The starting design was a nanobody of 116 residues, modelled against a mostly helical face of an HPt domain-containing protein from Eubacteriales.

Target sequence: MDDFERIFEAYGADYQVTLGRFMGNRKMYMKFLGMLFQDENLSKLGDALEQGDMTSAFEAAHTLKGVTGNMGLTPLYDAVCTIVEPLRTGEDREDYTKMYEDVCRQFKRAEKLRADLAEISE

Starting design: EVQLVESGGGLVQPGRSLTLSCAASGFVASLIATGWYRQAPGKQRELVAAIFYKRTFYADSVKGRFTISRDNAKNSIYLQMNSLRPEDTALYYCAATNRTFGATYWGQGTQVTVSS

Predicted structure:
Amino acid sequence: MDDFERIFEAYGADYQVTLGRFMGNRKMYMKFLGMLFQDENLSKLGDALEQGDMTSAFEAAHTLKGVTGNMGLTPLYDAVCTIVEPLRTGEDREDYTKMYEDVCRQFKRAEKLRADLAEISE
Amino acid sequence: EVQLVESGGGLVQPGRSLTLSCAASGFVASLIATGWYRQAPGKQRELVAAIFYKRTFYADSVKGRFTISRDNAKNSIYLQMNSLRPEDTALYYCAATNRTFGATYWGQGTQVTVSS
């Protein structure tokens, strides 16, 4: 197990399944991982929740769920799934802010993963 | 459960173009990425181009010359190869990957030879 696989697994993700989706190609994976952090959907989710716009919040969260799931970012994916479910039905809740903060925290962990993987992929 | 059939290979002169096709059949709903690999004699198989969801990836050696595209109605992907060079000579394989297990399905390969 080399450093890339070790770092990826230590983050809490399944290396074999995830990299298999990307044809076993780390360059391809890293390119698309970088695009996640240029994605506006996290800020759109935050903005929609602040405005009480449950339709826009669901659309942003659902997009994040798909992207994070495809990228194999299990801790982040799980946090996104937690907020997606009540938004799917338009449920009125007082804890959306806490759920969003958890998503943001997990997003920062994934961003550190990207930076660590990028450092060793030279 | 998924079958891939390549076509379109052949002998072409340097600077010319060629289009490869890959038809997918079977349980295609399970696929997350599709693309093209190539293997030149004495070299390792390398990824040339891929489609993952709605995004594309190209190897540096083909960027700007090759274009991958998909026709969902035909369950087919294509590799348009322009400005071909002798170093593009290889056996080209269509490949697709399963979302759940990350397993790869391979076609049989189609030969591309770029020579005077």
């Amino acid at each position: 197990m080399d450093d890339f696989e070790r770092i990826f697994e230590a983050y809490g993700a399944d290396y074999q399944v995830t990299l298999g989706r990307f044809m076993g190609n780390r360059k391809m994976y890293m390119k698309f991982l970088g695009m996640l952090f240029q994605d506006e959907n996290l800020s759109k989710l935050g903005d929609a929740l602040e405005q009480g716009d449950m339709t826009s919040a669901f659309e942003a969260a659902h997009t994040l769920k798909g992207v994070t799931g495809n990228m194999g970012l299990t801790p982040l994916y799980d946090a996104v799934c937690t907020i997606v479910e009540p938004l799917r039905t338009g449920e009125d809740r007082e804890d959306y802010t806490k759920m969003y903060e958890d998503v943001c925290r997990q997003f920062k962990r994934a961003e550190k993963l990207r930076a660590d993987l990028a450092e060793i992929s030279e | 459960e998924v079958q891939l059939v390549e076509s379109g290979g052949g002998l072409v002169q340097p600077g010319r173009s060629l289009t490869l096709s890959c038809a997918a059949s079977g349980f295609v709903a399970s696929l997350i990425a599709t693309g093209w690999y190539r293997q030149a004699p004495g070299k390792q198989r390398e990824l040339v181009a891929a489609i993952f969801y709605k995004r594309t990836f190209y190897a540096d050696s083909v960027k700007g010359r090759f274009t991958i595209s998909r026709d969902n109605a035909k369950n087919s992907i294509y590799l348009q190869m322009n400005s071909l060079r002798p170093e593009d000579t290889a056996l080209y394989y269509c490949a697709a990957t399963n979302r759940t297990f990350g397993a790869t399905y391979w076609g049989q390969g189609t030969q591309v030879t770029v020579s005077s």

Numbering is sequential along each chain and follows no antibody scheme. Structures and outcomes alike were computed rather than measured, each effect coming from a comparison of predicted interfaces.

Binder A33, Y37 and T97 gathered around M23, a loop residue of the target. In CDR2, binder F52, R55 and F57 covered a patch that included target F22, M28, F32 and M35. CDR3 held target R21 through hydrogen bonds from binder T97 and R99, and framework residue D60 formed a salt bridge with target K27.

## Mutant 1: G102L

The CDR3 edit G102L was strongly disfavored by the calculation, and the starting design remained the incumbent, the best so far. The glycine had only grazed target V17, G20 and R21, and with leucine the binder could not be placed reliably. There may have been no room for the side chain, or the loop may have needed glycine's flexibility.

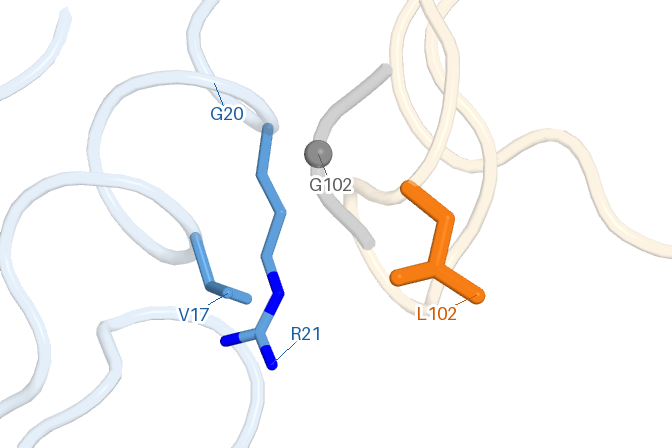
G102L laid onto the earlier pose, with the old residue in gray, the new side chain in orange and target V17, G20 and R21 in blue. Here and below, any dashes link polar atoms that lie close in one sampled model; the text follows the consensus of the predictions, so the two can differ.

## Mutant 2: A33D

With A33D in CDR1, predicted affinity was far lower, and the edit was dropped. The alanine had rested against target M23, whereas the mutant gave no trustworthy pose. A likely reason is the cost of stripping water from a carboxylate to set it beside a nonpolar methionine.

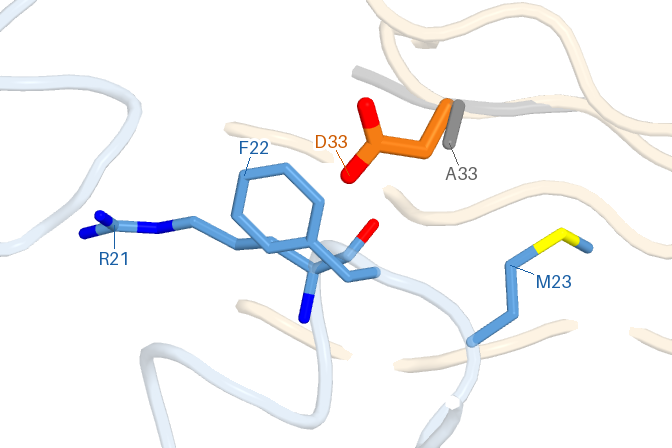
A33D laid onto the earlier pose, with target R21, F22 and M23.

## Mutant 3: Y53S

Y53S, in CDR2, was predicted to bind more tightly and became the incumbent. Tyrosine and serine each made only glancing contact with target N70. Elsewhere, binder R99 moved near target R21, a pairing of like charges that would not normally help. The contacts did not explain the gain.

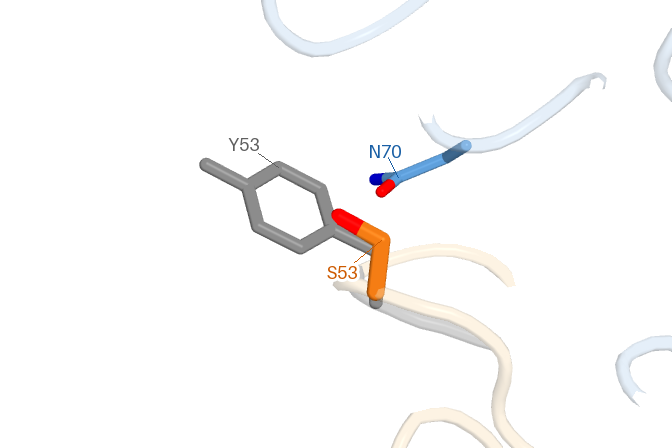
Y53S beside target N70.

## Mutant 4: I32V

Adding I32V in CDR1 was expected to reduce affinity, so the incumbent kept its isoleucine. That side chain had reached target R21 and N70, while valine, a carbon shorter, reached only R21. Binder A33 also lost touch with target M23. The thinner packing may have outweighed any relief as binder R99 moved away from target R21.

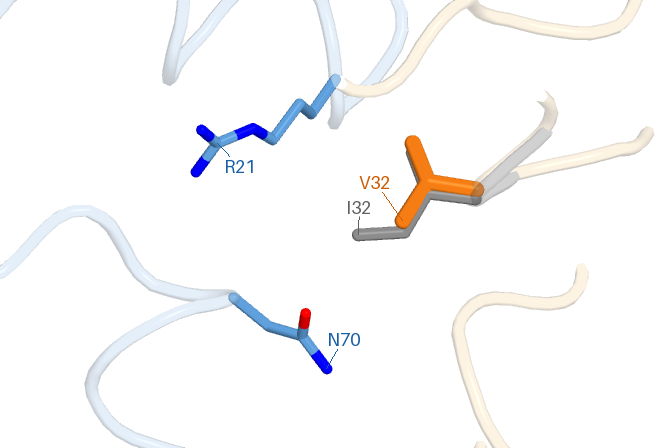
I32V with target R21 and N70.

## Mutant 5: A33V

The calculation favored A33V in CDR1, and it was carried forward with Y53S. Where alanine had met only target M23, valine lay against F22, M23 and M28, probably filling a hydrophobic hollow more completely.

The surroundings shifted too. Binder F52 gained target V67 and M71, and binder L47 moved from target N25 to M28. In exchange, binder I32 lost target R21, and binder Y37 lost its hydrogen bond to the backbone of target M23.

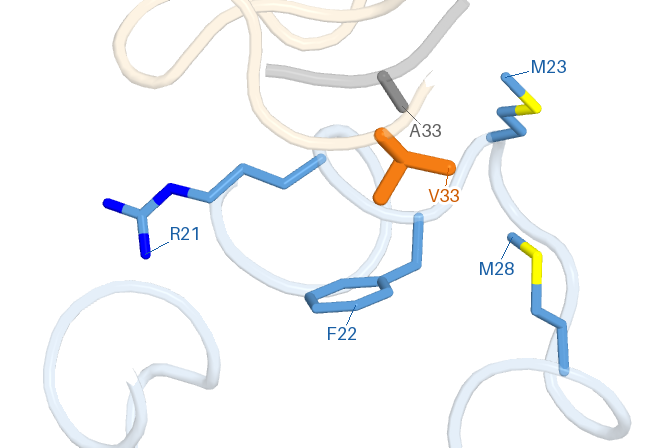
A33V among target R21, F22, M23 and M28.

## Mutant 6: T97S

T97S in CDR3 left predicted affinity about the same and was not kept. Serine preserved the hydrogen bond to the backbone of target R21 and still leaned on that residue, but gave up threonine's contact with target M23. This suggested that the threonine methyl group contributed little.

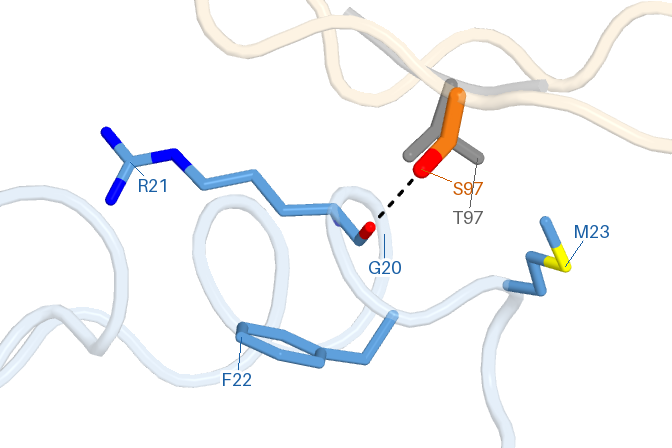
T97S with target G20, R21, F22 and M23.

## Mutant 7: R99Q

The calculation was essentially indifferent to R99Q in CDR3, and the incumbent stood. The hydrogen bond from this residue's backbone to target R21 survived. Glutamine added a hydrogen bond to target N70, and binder F101 came against target V17, without net benefit. The positive charge at this position appeared dispensable.

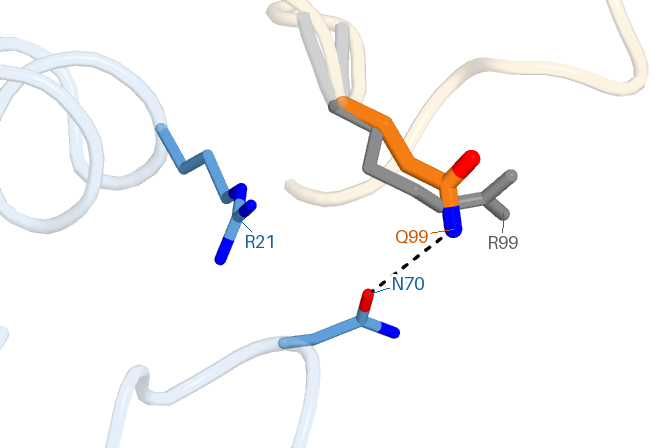
R99Q with target R21 and N70.

## Mutant 8: V33L

The CDR1 mutant V33L was predicted to bind more weakly, so valine stayed. Leucine touched the same target residues, F22, M23 and M28. Binder I32 gained target R21 and binder T104 gained target M23, but binder F52 lost target V67. The longer side chain may have overfilled the hollow and nudged CDR2 out of place.

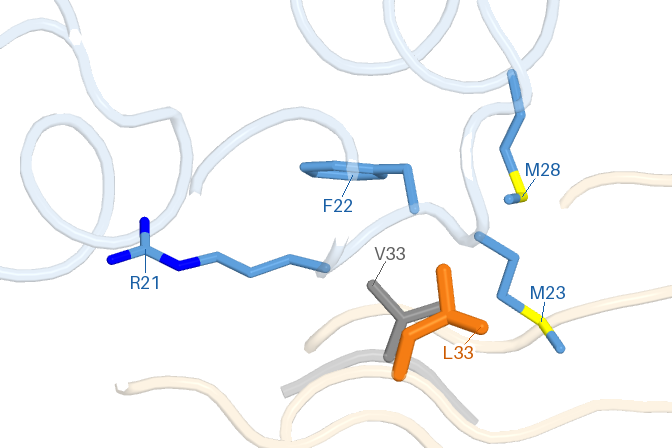
V33L among target R21, F22, M23 and M28.

## Mutant 9: T97Q

T97Q in CDR3 was expected to reduce affinity sharply and was set aside. Threonine had nestled against target R21 and M23 while hydrogen bonding to the R21 backbone; with glutamine, no dependable pose emerged. Since serine had been tolerated, length was the probable fault: a glutamine amide extends well beyond the spot occupied by either hydroxyl.

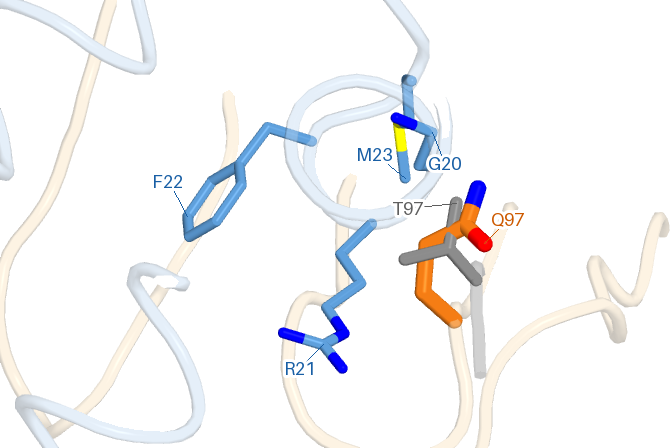
T97Q with target G20, R21, F22 and M23.

## Mutant 10: F52E

Predicted affinity hardly moved with F52E in CDR2, and the edit was not adopted. Phenylalanine had contacted target F22, F32, V67, N70 and M71. Glutamate kept the contact with F32 and formed a hydrogen bond to N70. Binder A50 replaced L47 against target M28, binder R55 lost a salt bridge to target D39, and binder F57 left target K31. The new hydrogen bond may have compensated in part, but the contacts did not explain why so much loss cost so little.

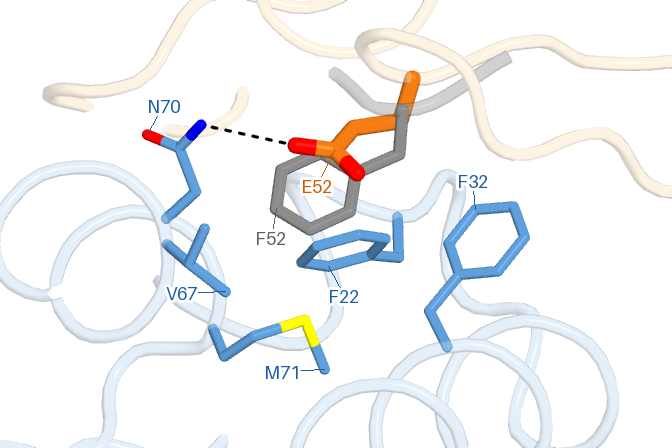
F52E among target F22, F32, V67, N70 and M71.

## Mutant 11: A103E

A103E in CDR3 was neither favored nor disfavored by the calculation, leaving the incumbent unchanged. Neither alanine nor glutamate made lasting contact with the target, which probably explains why the added charge went unnoticed.

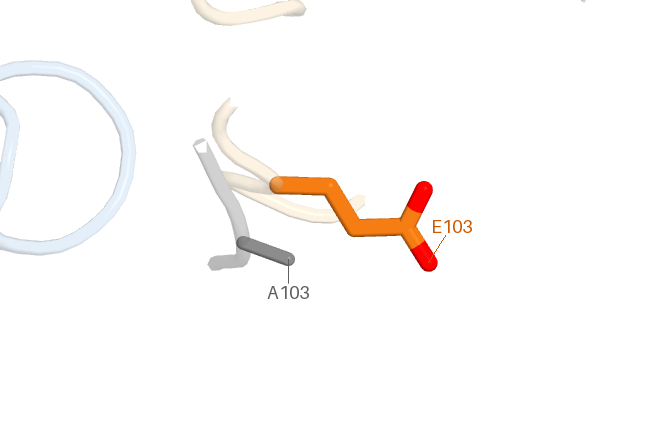
A103E, with no target residue close enough to be drawn.

## Mutant 12: V33I

V33I in CDR1 was predicted to bind far more weakly, and valine was retained. Isoleucine still met target F22, M23 and M28, while binder I32 gained target R21 and binder R99 gained target G69. These contacts did not account for so large a drop. Taken with the leucine result, it suggested a tight size limit, with even one carbon beyond valine fitting poorly.

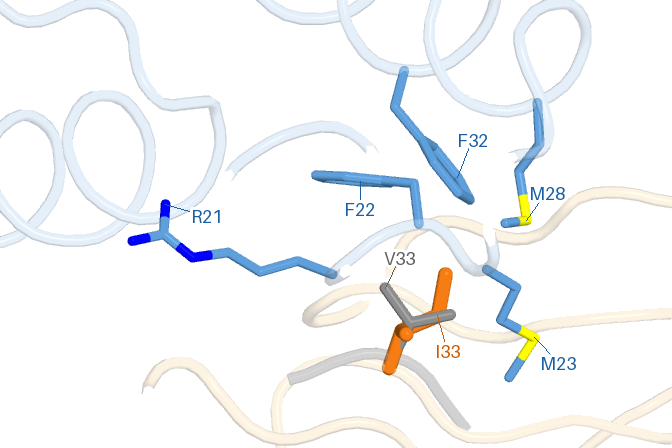
V33I among target R21, F22, M23, M28 and F32.

## Mutant 13: I32V

I32V, now made on the incumbent carrying Y53S and A33V, was expected to enhance affinity and was carried forward. In this background isoleucine touched only target N70, whereas valine touched both R21 and N70, although binder L47 lost target M28.

The same edit had been disfavored in mutant 4, and the backgrounds differed only at binder position 33. Valine there may have reseated CDR1 so that a shorter neighbor fitted better.

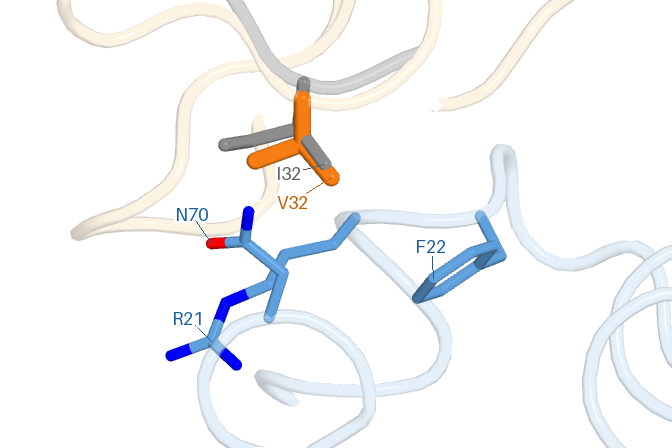
I32V with target R21, F22 and N70.

## Mutant 14: R55W

Predicted affinity was higher with R55W in CDR2, and this mutant became the incumbent. Arginine had lain along target F32, M35 and V67 and formed a salt bridge with target D39. Tryptophan contacted all of these and extended to target L36. Binder K54 took over the salt bridge to D39, and binder L47 regained target M28. The broad indole ring probably suited this largely nonpolar helical surface, while the neighboring lysine preserved the charge pairing.

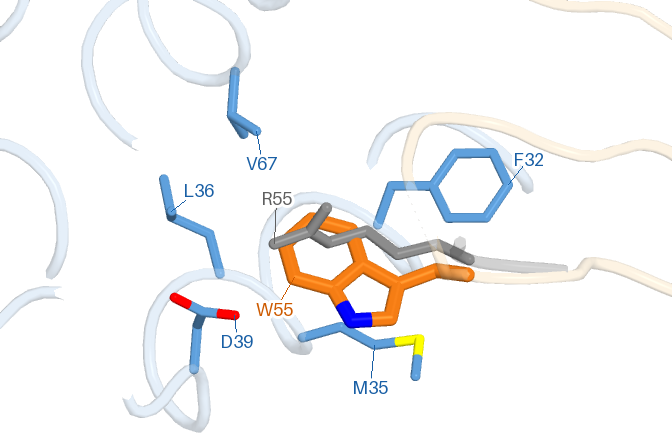
R55W against target F32, M35, L36, D39 and V67.

## Mutant 15: T100R

T100R in CDR3 made no appreciable difference to predicted affinity and was not retained. Threonine and arginine alike only brushed target V17. The longer, charged side chain found no partner and presumably stayed mostly in solvent.

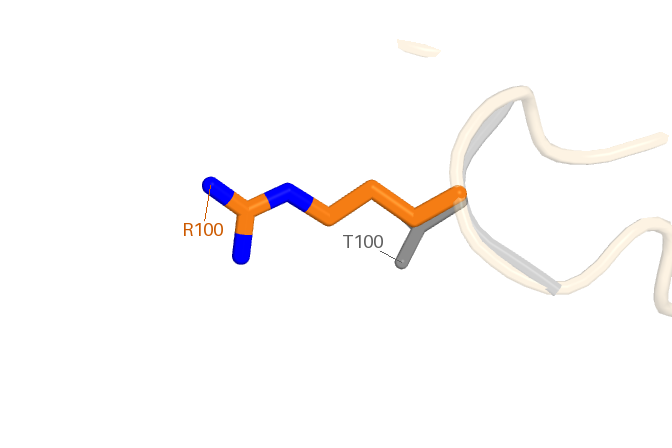
T100R, with no target residue near enough to be shown.

## Mutant 16: G35W

The calculation disfavored G35W in CDR1, and the incumbent held. Glycine had scarcely reached target M23. Tryptophan pressed against target F22, M23 and M28, and binder W106 also met M23. However, binder V33 lost target M23 and M28, and the salt bridge between binder D60 and target K27 disappeared. The large ring seemed to compete for a surface that valine already covered well.

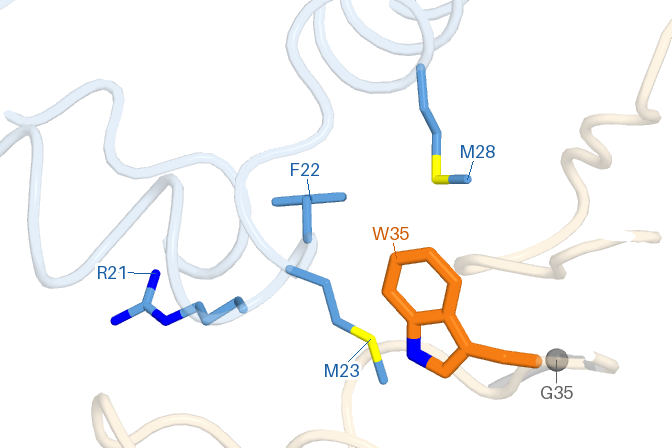
G35W among target R21, F22, M23 and M28.

## The final design

The best design overall was mutant 14, which carried I32V, A33V, Y53S and R55W. It was predicted to bind far more tightly than the starting design, and its interface was modelled with confidence.

Final design: EVQLVESGGGLVQPGRSLTLSCAASGFVASLVVTGWYRQAPGKQRELVAAIFSKWTFYADSVKGRFTISRDNAKNSIYLQMNSLRPEDTALYYCAATNRTFGATYWGQGTQVTVSS

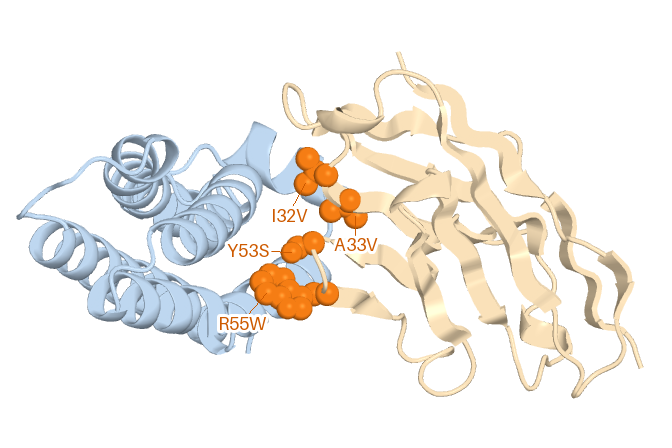
The whole final complex, with the target in pale blue, the binder in pale orange and the side chains that differ from the start as orange spheres.

## What this target wants

The predictions favored closely fitted hydrophobic side chains. The hollow at target F22, M23 and M28 was best served by valine at binder position 33, and valine was preferred at position 32 only once that was in place. The surface at target F32, M35, L36 and V67 favored a large aromatic, binder W55, with K54 alongside to pair with target D39.

Binder T97 and R99 supplied hydrogen bonds to target R21. Position 97 suited a short hydroxyl side chain, while position 99 bonded through its backbone and accepted glutamine. Binder Y37, L47, F52, T56, F57 and D60 completed the interface, though only F52 was varied, and it tolerated glutamate. Serine was preferred to tyrosine at binder position 53 for no evident reason.

In the binder, the predictions argued against aspartate or side chains larger than valine at 33, glutamine at 97, and bulky replacements for G35 or G102. New charges at the peripheral positions 100 and 103 brought nothing. Added contacts alone did not ensure higher predicted affinity, and an edit disfavored in one background was worth retesting after its neighbor had changed.